Designing a minibinder against phosphoribosyl-AMP cyclohydrolase

How do you grip a surface that mixes exposed hydrophobic side chains with charges of both signs? That is the problem at this site on phosphoribosyl-AMP cyclohydrolase from Vesicomyosocius okutanii subsp. Calyptogena okutanii. A binder has to cover the greasy parts while offering the polar groups something in exchange for the water they lose.

Target: MSALKQIKFDEKGLIPAISQDFKTGEILMFAWMNQESLKLTIKKQQAVYYSRSRQKIWFKGEESGHIQHIKEIFTDCDNDVILLKIEQIGGISCHTGRISCFFQQLDKKNWKIITNMIKNPRDIYG

Starting binder, 64 residues: GKLSPSERRRLANRADYGLMYMDENGATPEEAVAYLEKNVDMGDPKVAKRILRKVLERLRRAAQ

All structures and outcomes here are computed, and none is measured at the bench.

The binder's first helix lies across the target's Leu40, Ile57 and Phe59, reaching Glu62 and Glu63 at one end and Lys39 at the other. Its second helix and the following loop meet the target's Glu36, Arg54 and the strand beginning at Lys56. Each mutant is compared with the parent sequence, meaning the best design so far. Mutated positions always belong to the binder.

1. The mutant with serine in place of both Glu24 and Asp41 is predicted to be a much weaker binder than the parent sequence. The two acids form salt bridges with the target's Lys39 and Arg54, respectively, and without them no reliable bound arrangement emerges. Serine is short and uncharged, so losing those bridges is a plausible cause, though their shares cannot be separated.

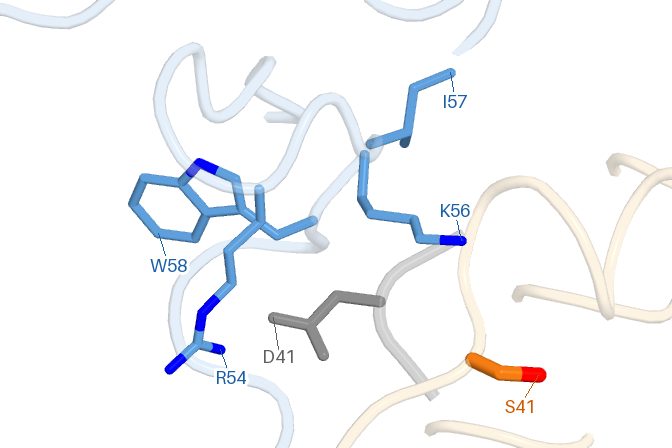
Serine in place of Asp41, overlaid on the parent pose near the target's Arg54, Lys56 and Ile57, with the old side chain gray, the new one orange and target residues blue. Only one of the repeated predictions is pictured each time, with dashes for its possible hydrogen bonds; a bond that most other predictions lack is treated as absent in the text.

2. With aspartate in place of Glu24 and histidine in place of Tyr35, the predicted verdict is improved binding. The shorter acid keeps the bridge to the target's Lys39 and now packs against it, while histidine preserves tyrosine's hydrogen bond and packing with the target's Glu36. The binder's Met20 also reaches Glu36, although its Asp41 loses a backbone hydrogen bond. Smaller groups doing the same jobs may allow a closer fit. Both mutations enter the parent sequence.

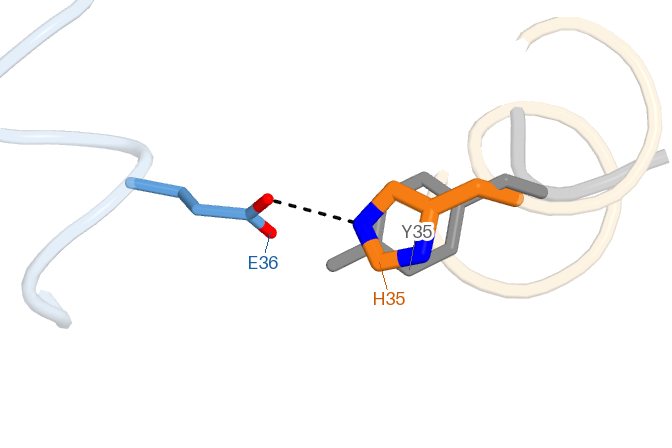
Histidine in place of Tyr35, beside the target's Glu36.

3. As far as predicted binding goes, leucine in place of Arg10 with histidine in place of Asn13 is strongly detrimental. Arg10 bridges to the target's Glu63 and packs on Glu62, whereas leucine only grazes Glu62. His13 still lies against the target's Phe59 but lacks asparagine's hydrogen bonds to Lys44 and Glu62. Charged target residues thus lose partners through both mutations, and new contacts elsewhere apparently cannot compensate.

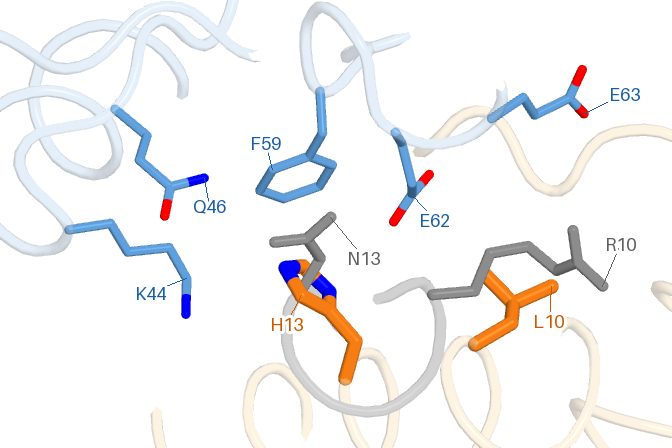
Leucine in place of Arg10 and histidine in place of Asn13, with the target's Lys44, Phe59, Glu62 and Glu63.

4. Aspartate in place of Tyr17 plus leucine in place of Asp41 gives a large predicted loss in affinity. Tyr17 covers the target's Leu40, Ile57 and Phe59 and hydrogen-bonds to Glu36, while Asp41 pairs with Arg54. The mutant has no dependable pose. Either mismatch could be responsible: a small acid facing a hydrophobic patch, or a hydrocarbon facing arginine.

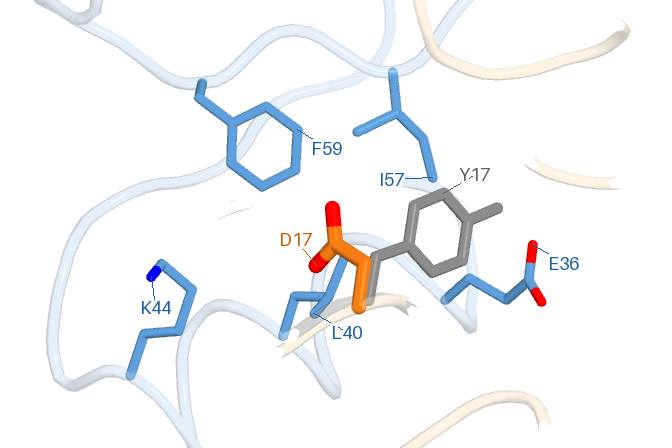
Aspartate in place of Tyr17, overlaid on the parent pose among the target's Glu36, Leu40, Ile57 and Phe59.

5. Taken together, lysine in place of Arg14 and alanine in place of Asp24 appear to disfavor modelled binding heavily. Lysine keeps the salt bridge to the target's Glu62 and adds packing on Phe59, but alanine gives up the Lys39 bridge and finds no lasting contact. The binder shifts, and its Arg9 loses its hydrogen bonds to the target's acidic loop. The missing acid is the likelier culprit, though it is not tested alone.

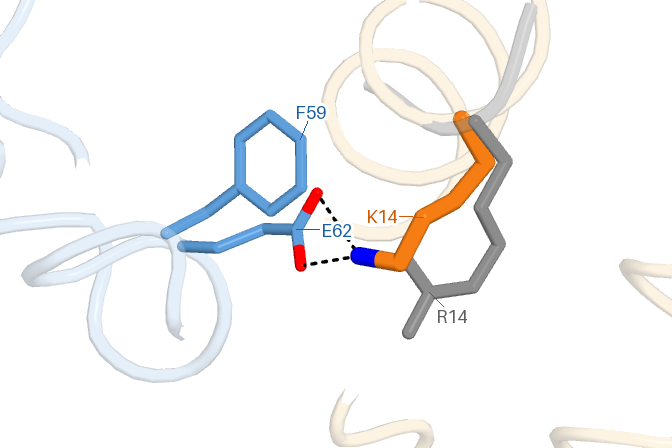
Lysine in place of Arg14, with the target's Phe59 and Glu62.

6. Aspartate in place of Asn39 and histidine in place of Asp41 are expected to make for a far worse binder. In the parent sequence, Asn39 shares a backbone hydrogen bond with the target's Ile57, and Asp41 bridges to Arg54. The mutant cannot be placed with confidence. Histidine removes the charge that complements Arg54, and the new acid next door evidently does not stand in for it.

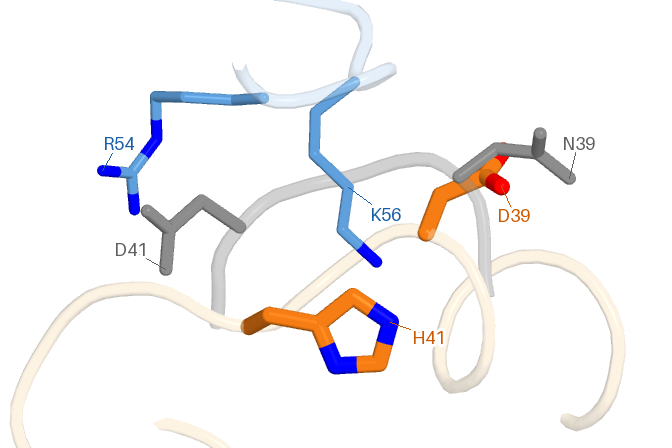
Aspartate in place of Asn39 and histidine in place of Asp41, overlaid on the parent pose near the target's Arg54 and Lys56.

7. Set against the parent sequence, the mutant with tyrosine in place of His35 and methionine in place of Asn39 is computed to be a much weaker binder. No convincing complex forms. Tyrosine engages the target's Glu36 in the starting design much as histidine does, so suspicion falls on methionine. Yet Asn39 bonds to the target's Ile57 through its backbone, and the contacts do not explain why its side chain should matter.

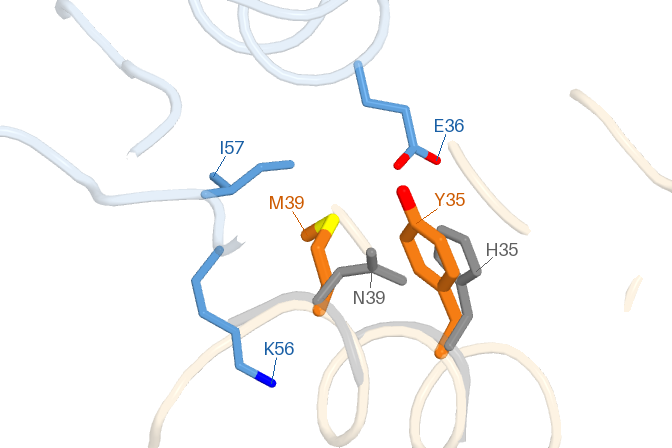
Tyrosine in place of His35 and methionine in place of Asn39, overlaid on the parent pose near the target's Glu36, Lys56 and Ile57.

8. The computed verdict on proline in place of Tyr21 and histidine in place of Asn39 is sharply reduced binding. Again the pose is uncertain. Tyr21 hardly reaches the target's Glu36, so little direct contact is at stake, but proline lacks a backbone NH and may distort the first helix. His39 could separately disturb the backbone pairing with the target's Ile57.

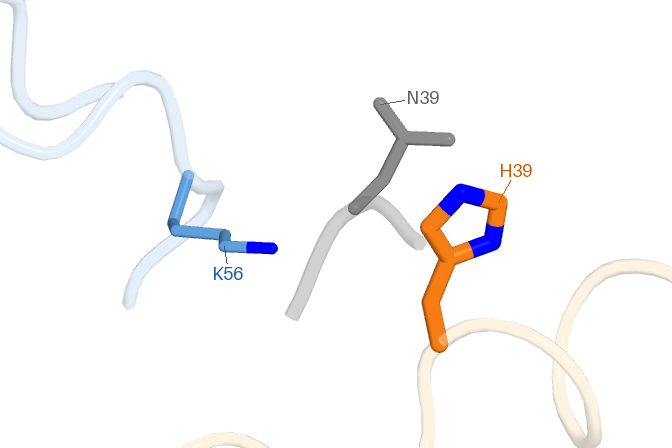
Histidine in place of Asn39, overlaid on the parent pose beside the target's Lys56.

9. For predicted binding, tyrosine in place of Arg9 with tryptophan in place of Met20 is detrimental. Tyr9 packs on the target's Glu62 and Ile67 but forfeits arginine's hydrogen bonds to the backbone of Glu62 and Glu63. Trp20 keeps the target's Leu40 and Lys43, trading Glu36 and Lys39 for Lys44. The binder's Tyr17 also comes off Phe59, suggesting that the bulky rings unsettle the central packing.

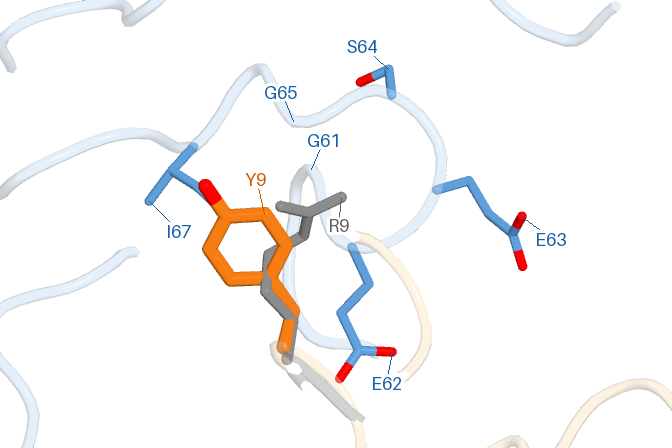
Tyrosine in place of Arg9, with the target's Glu62, Glu63, Gly65 and Ile67.

10. Lysine in place of Arg10 plus tryptophan in place of Arg14 gives a predicted gain in affinity. Lys10 preserves the bridge to the target's Glu63 and the packing on Glu62. Trp14 exchanges a salt bridge with Glu62 for a hydrogen bond and packs against Phe59, while the binder's Asp41 regains its backbone bond to Ile57. An indole can serve aromatic and acidic neighbors at once, which may explain the gain, although neither mutation is isolated. Both are carried into the parent sequence.

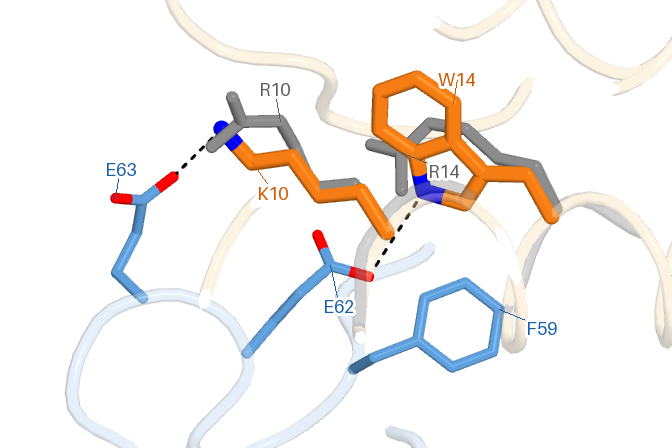
Lysine in place of Arg10 and tryptophan in place of Arg14, with the target's Phe59, Glu62 and Glu63.

11. As a pair, threonine in place of Lys10 and proline in place of Ala12 appear to disfavor binding in the model. Threonine hydrogen-bonds to the target's Glu62 but gives up the Glu63 bridge. Proline, like alanine, only brushes the target's Lys44, so any harm from it probably comes through helix strain. The binder also loses Trp14's hydrogen bond and Val40's packing on Phe59.

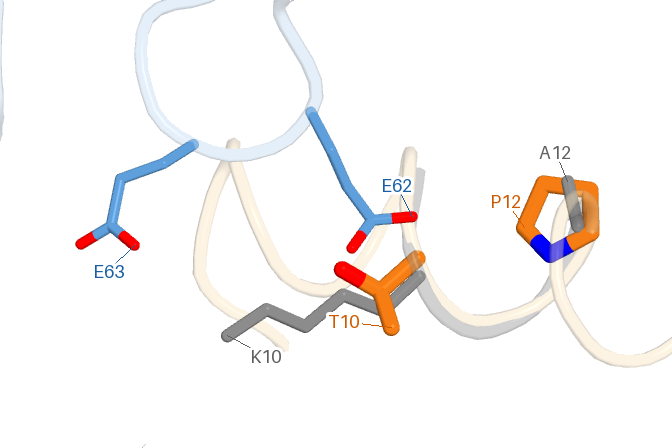
Threonine in place of Lys10 and proline in place of Ala12, with the target's Glu62 and Glu63.

12. Lysine in place of Tyr21 and glutamate in place of Asn39 make for a worse predicted binder. Lys21 turns a marginal contact into a salt bridge with the target's Glu36. Glu39 retains the backbone bond to Ile57 but brings negative charge close to that same Glu36, which loses its hydrogen bond to the binder's His35 and its packing with Tyr17. Repulsion and rearrangement seem to outweigh the new bridge.

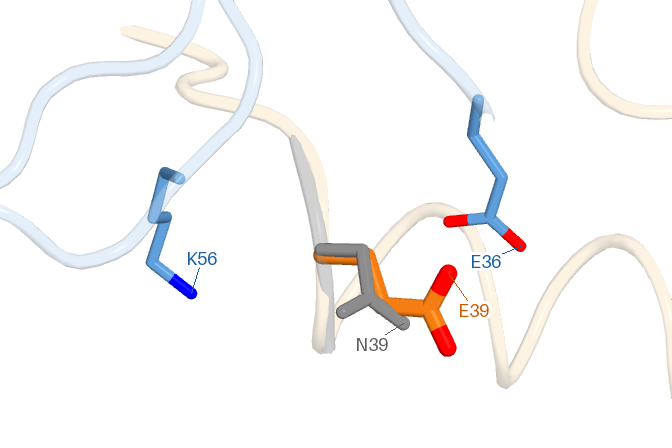
Glutamate in place of Asn39, near the target's Glu36 and Lys56.

13. The mutant with phenylalanine in place of Ser6 and asparagine in place of Asp16 is modelled as a weaker binder than its parent. Phe6 packs on the target's Glu63 just as serine does, finding no new partner. Asn16 still touches the target's Lys44 but cannot form aspartate's salt bridge. That lost charge pair is the simplest explanation, even though the binder's Lys10 gains a bridge to Glu62.

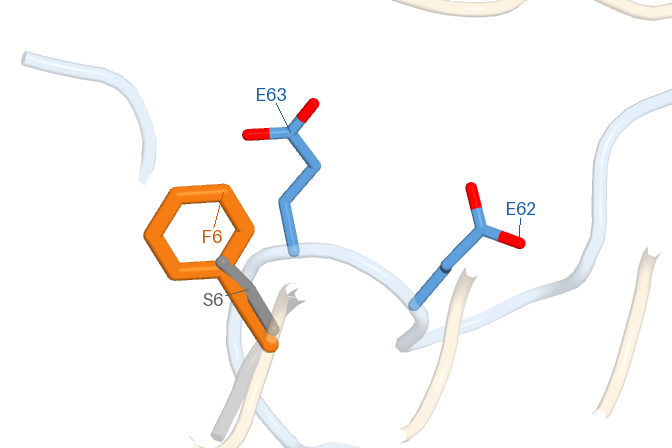
Phenylalanine in place of Ser6, beside the target's Glu62 and Glu63.

14. For glutamate in place of Asn13 and lysine in place of Asp41, the predicted verdict is greatly reduced binding. No trustworthy pose remains. Asn13 hydrogen-bonds to both Lys44 and Glu62 of the target, and an acid would suit the first but repel the second. Lys41 would put positive charge beside the target's Arg54 and Lys56, so both mutations risk repulsion.

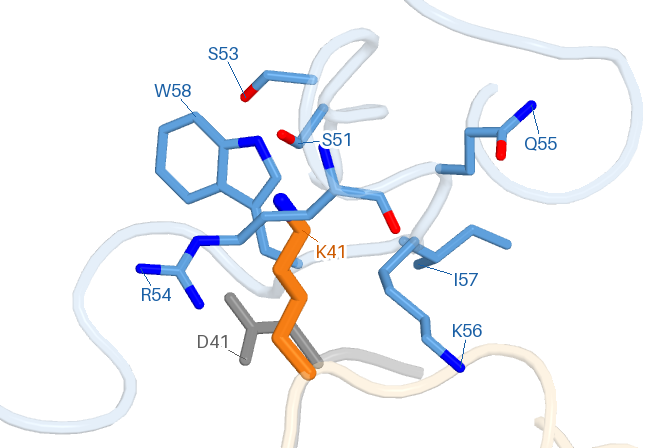
Lysine in place of Asp41, overlaid on the parent pose near the target's Arg54, Lys56 and Ile57.

15. Where computed binding is concerned, phenylalanine in place of Asn13 with isoleucine in place of Trp14 is highly detrimental. Phe13 packs on the target's Lys44, Val48 and Phe59 but sacrifices both of asparagine's hydrogen bonds. Ile14 makes no persistent contact, abandoning tryptophan's hold on Phe59 and Glu62. Hydrophobicity alone seems a poor match for this partly charged surface.

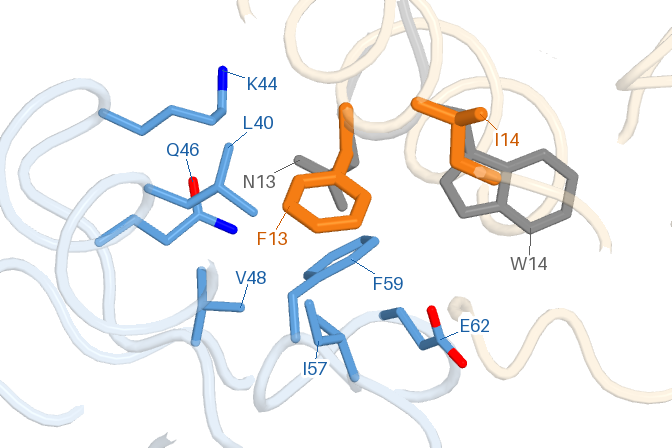
Phenylalanine in place of Asn13 and isoleucine in place of Trp14, with the target's Lys44, Val48, Phe59 and Glu62.

16. Threonine in place of Ser6 plus tryptophan in place of Tyr17 gives a predicted loss in affinity. Thr6 adds a hydrogen bond to the backbone of the target's Glu63, and Trp17 reproduces tyrosine's contacts with Glu36, Leu40, Ile57 and Phe59. Elsewhere, the binder's Lys10 gains a bridge to Glu62 and its Asp41 stops packing on Lys56. These contacts do not clearly explain the decline.

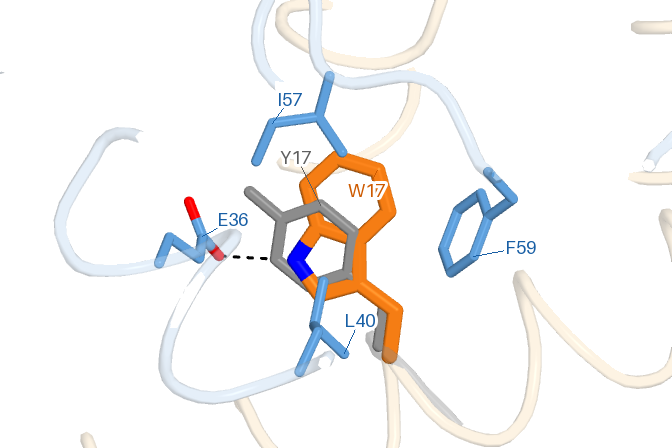
Tryptophan in place of Tyr17, among the target's Glu36, Leu40, Ile57 and Phe59.

The best design overall is mutant 10, which differs from the start by Lys10, Trp14, Asp24 and His35. It has a confidently modelled interface and is predicted to bind far better than the starting binder.

Final sequence: GKLSPSERRKLANWADYGLMYMDDNGATPEEAVAHLEKNVDMGDPKVAKRILRKVLERLRRAAQ

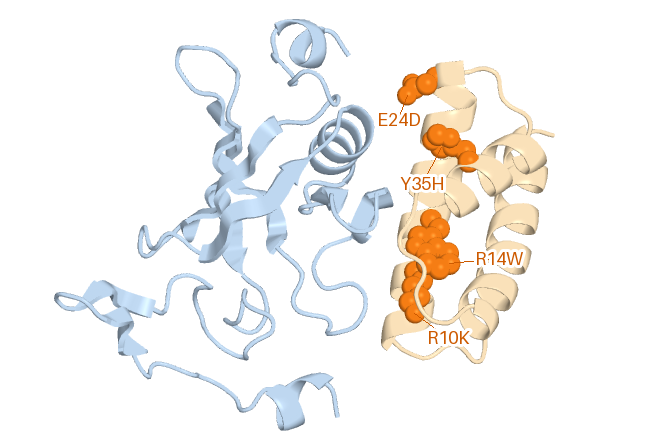
The final complex, with the target pale blue, the binder pale orange and side chains that differ from the start as orange spheres.

So what does this target want? With the caveat that every mutation comes paired, the predictions favor covering its Leu40, Ile57 and Phe59 with side chains that can also satisfy the polar rim. On the binder, that means Tyr17 and Trp14, aromatic rings that hydrogen-bond to the target's Glu36 and Glu62, supported by packing from Met20 and Val40. Asn13 supplies a neutral amide between the target's Lys44 and Glu62, and His35 a compact partner for Glu36.

Around that center, the predictions favor matched charges: binder acids at 16, 24 and 41 for the target's Lys44, Lys39 and Arg54, and basic side chains at 9 and 10 for the loop carrying Glu62 and Glu63. Asn39 and Asp41 also pair with the backbone of the target's Ile57, and every mutant replacing either fares worse. The things to avoid are stripping those charges, putting like charges together, placing proline in the first helix, and trading hydrogen bonds for hydrophobic bulk.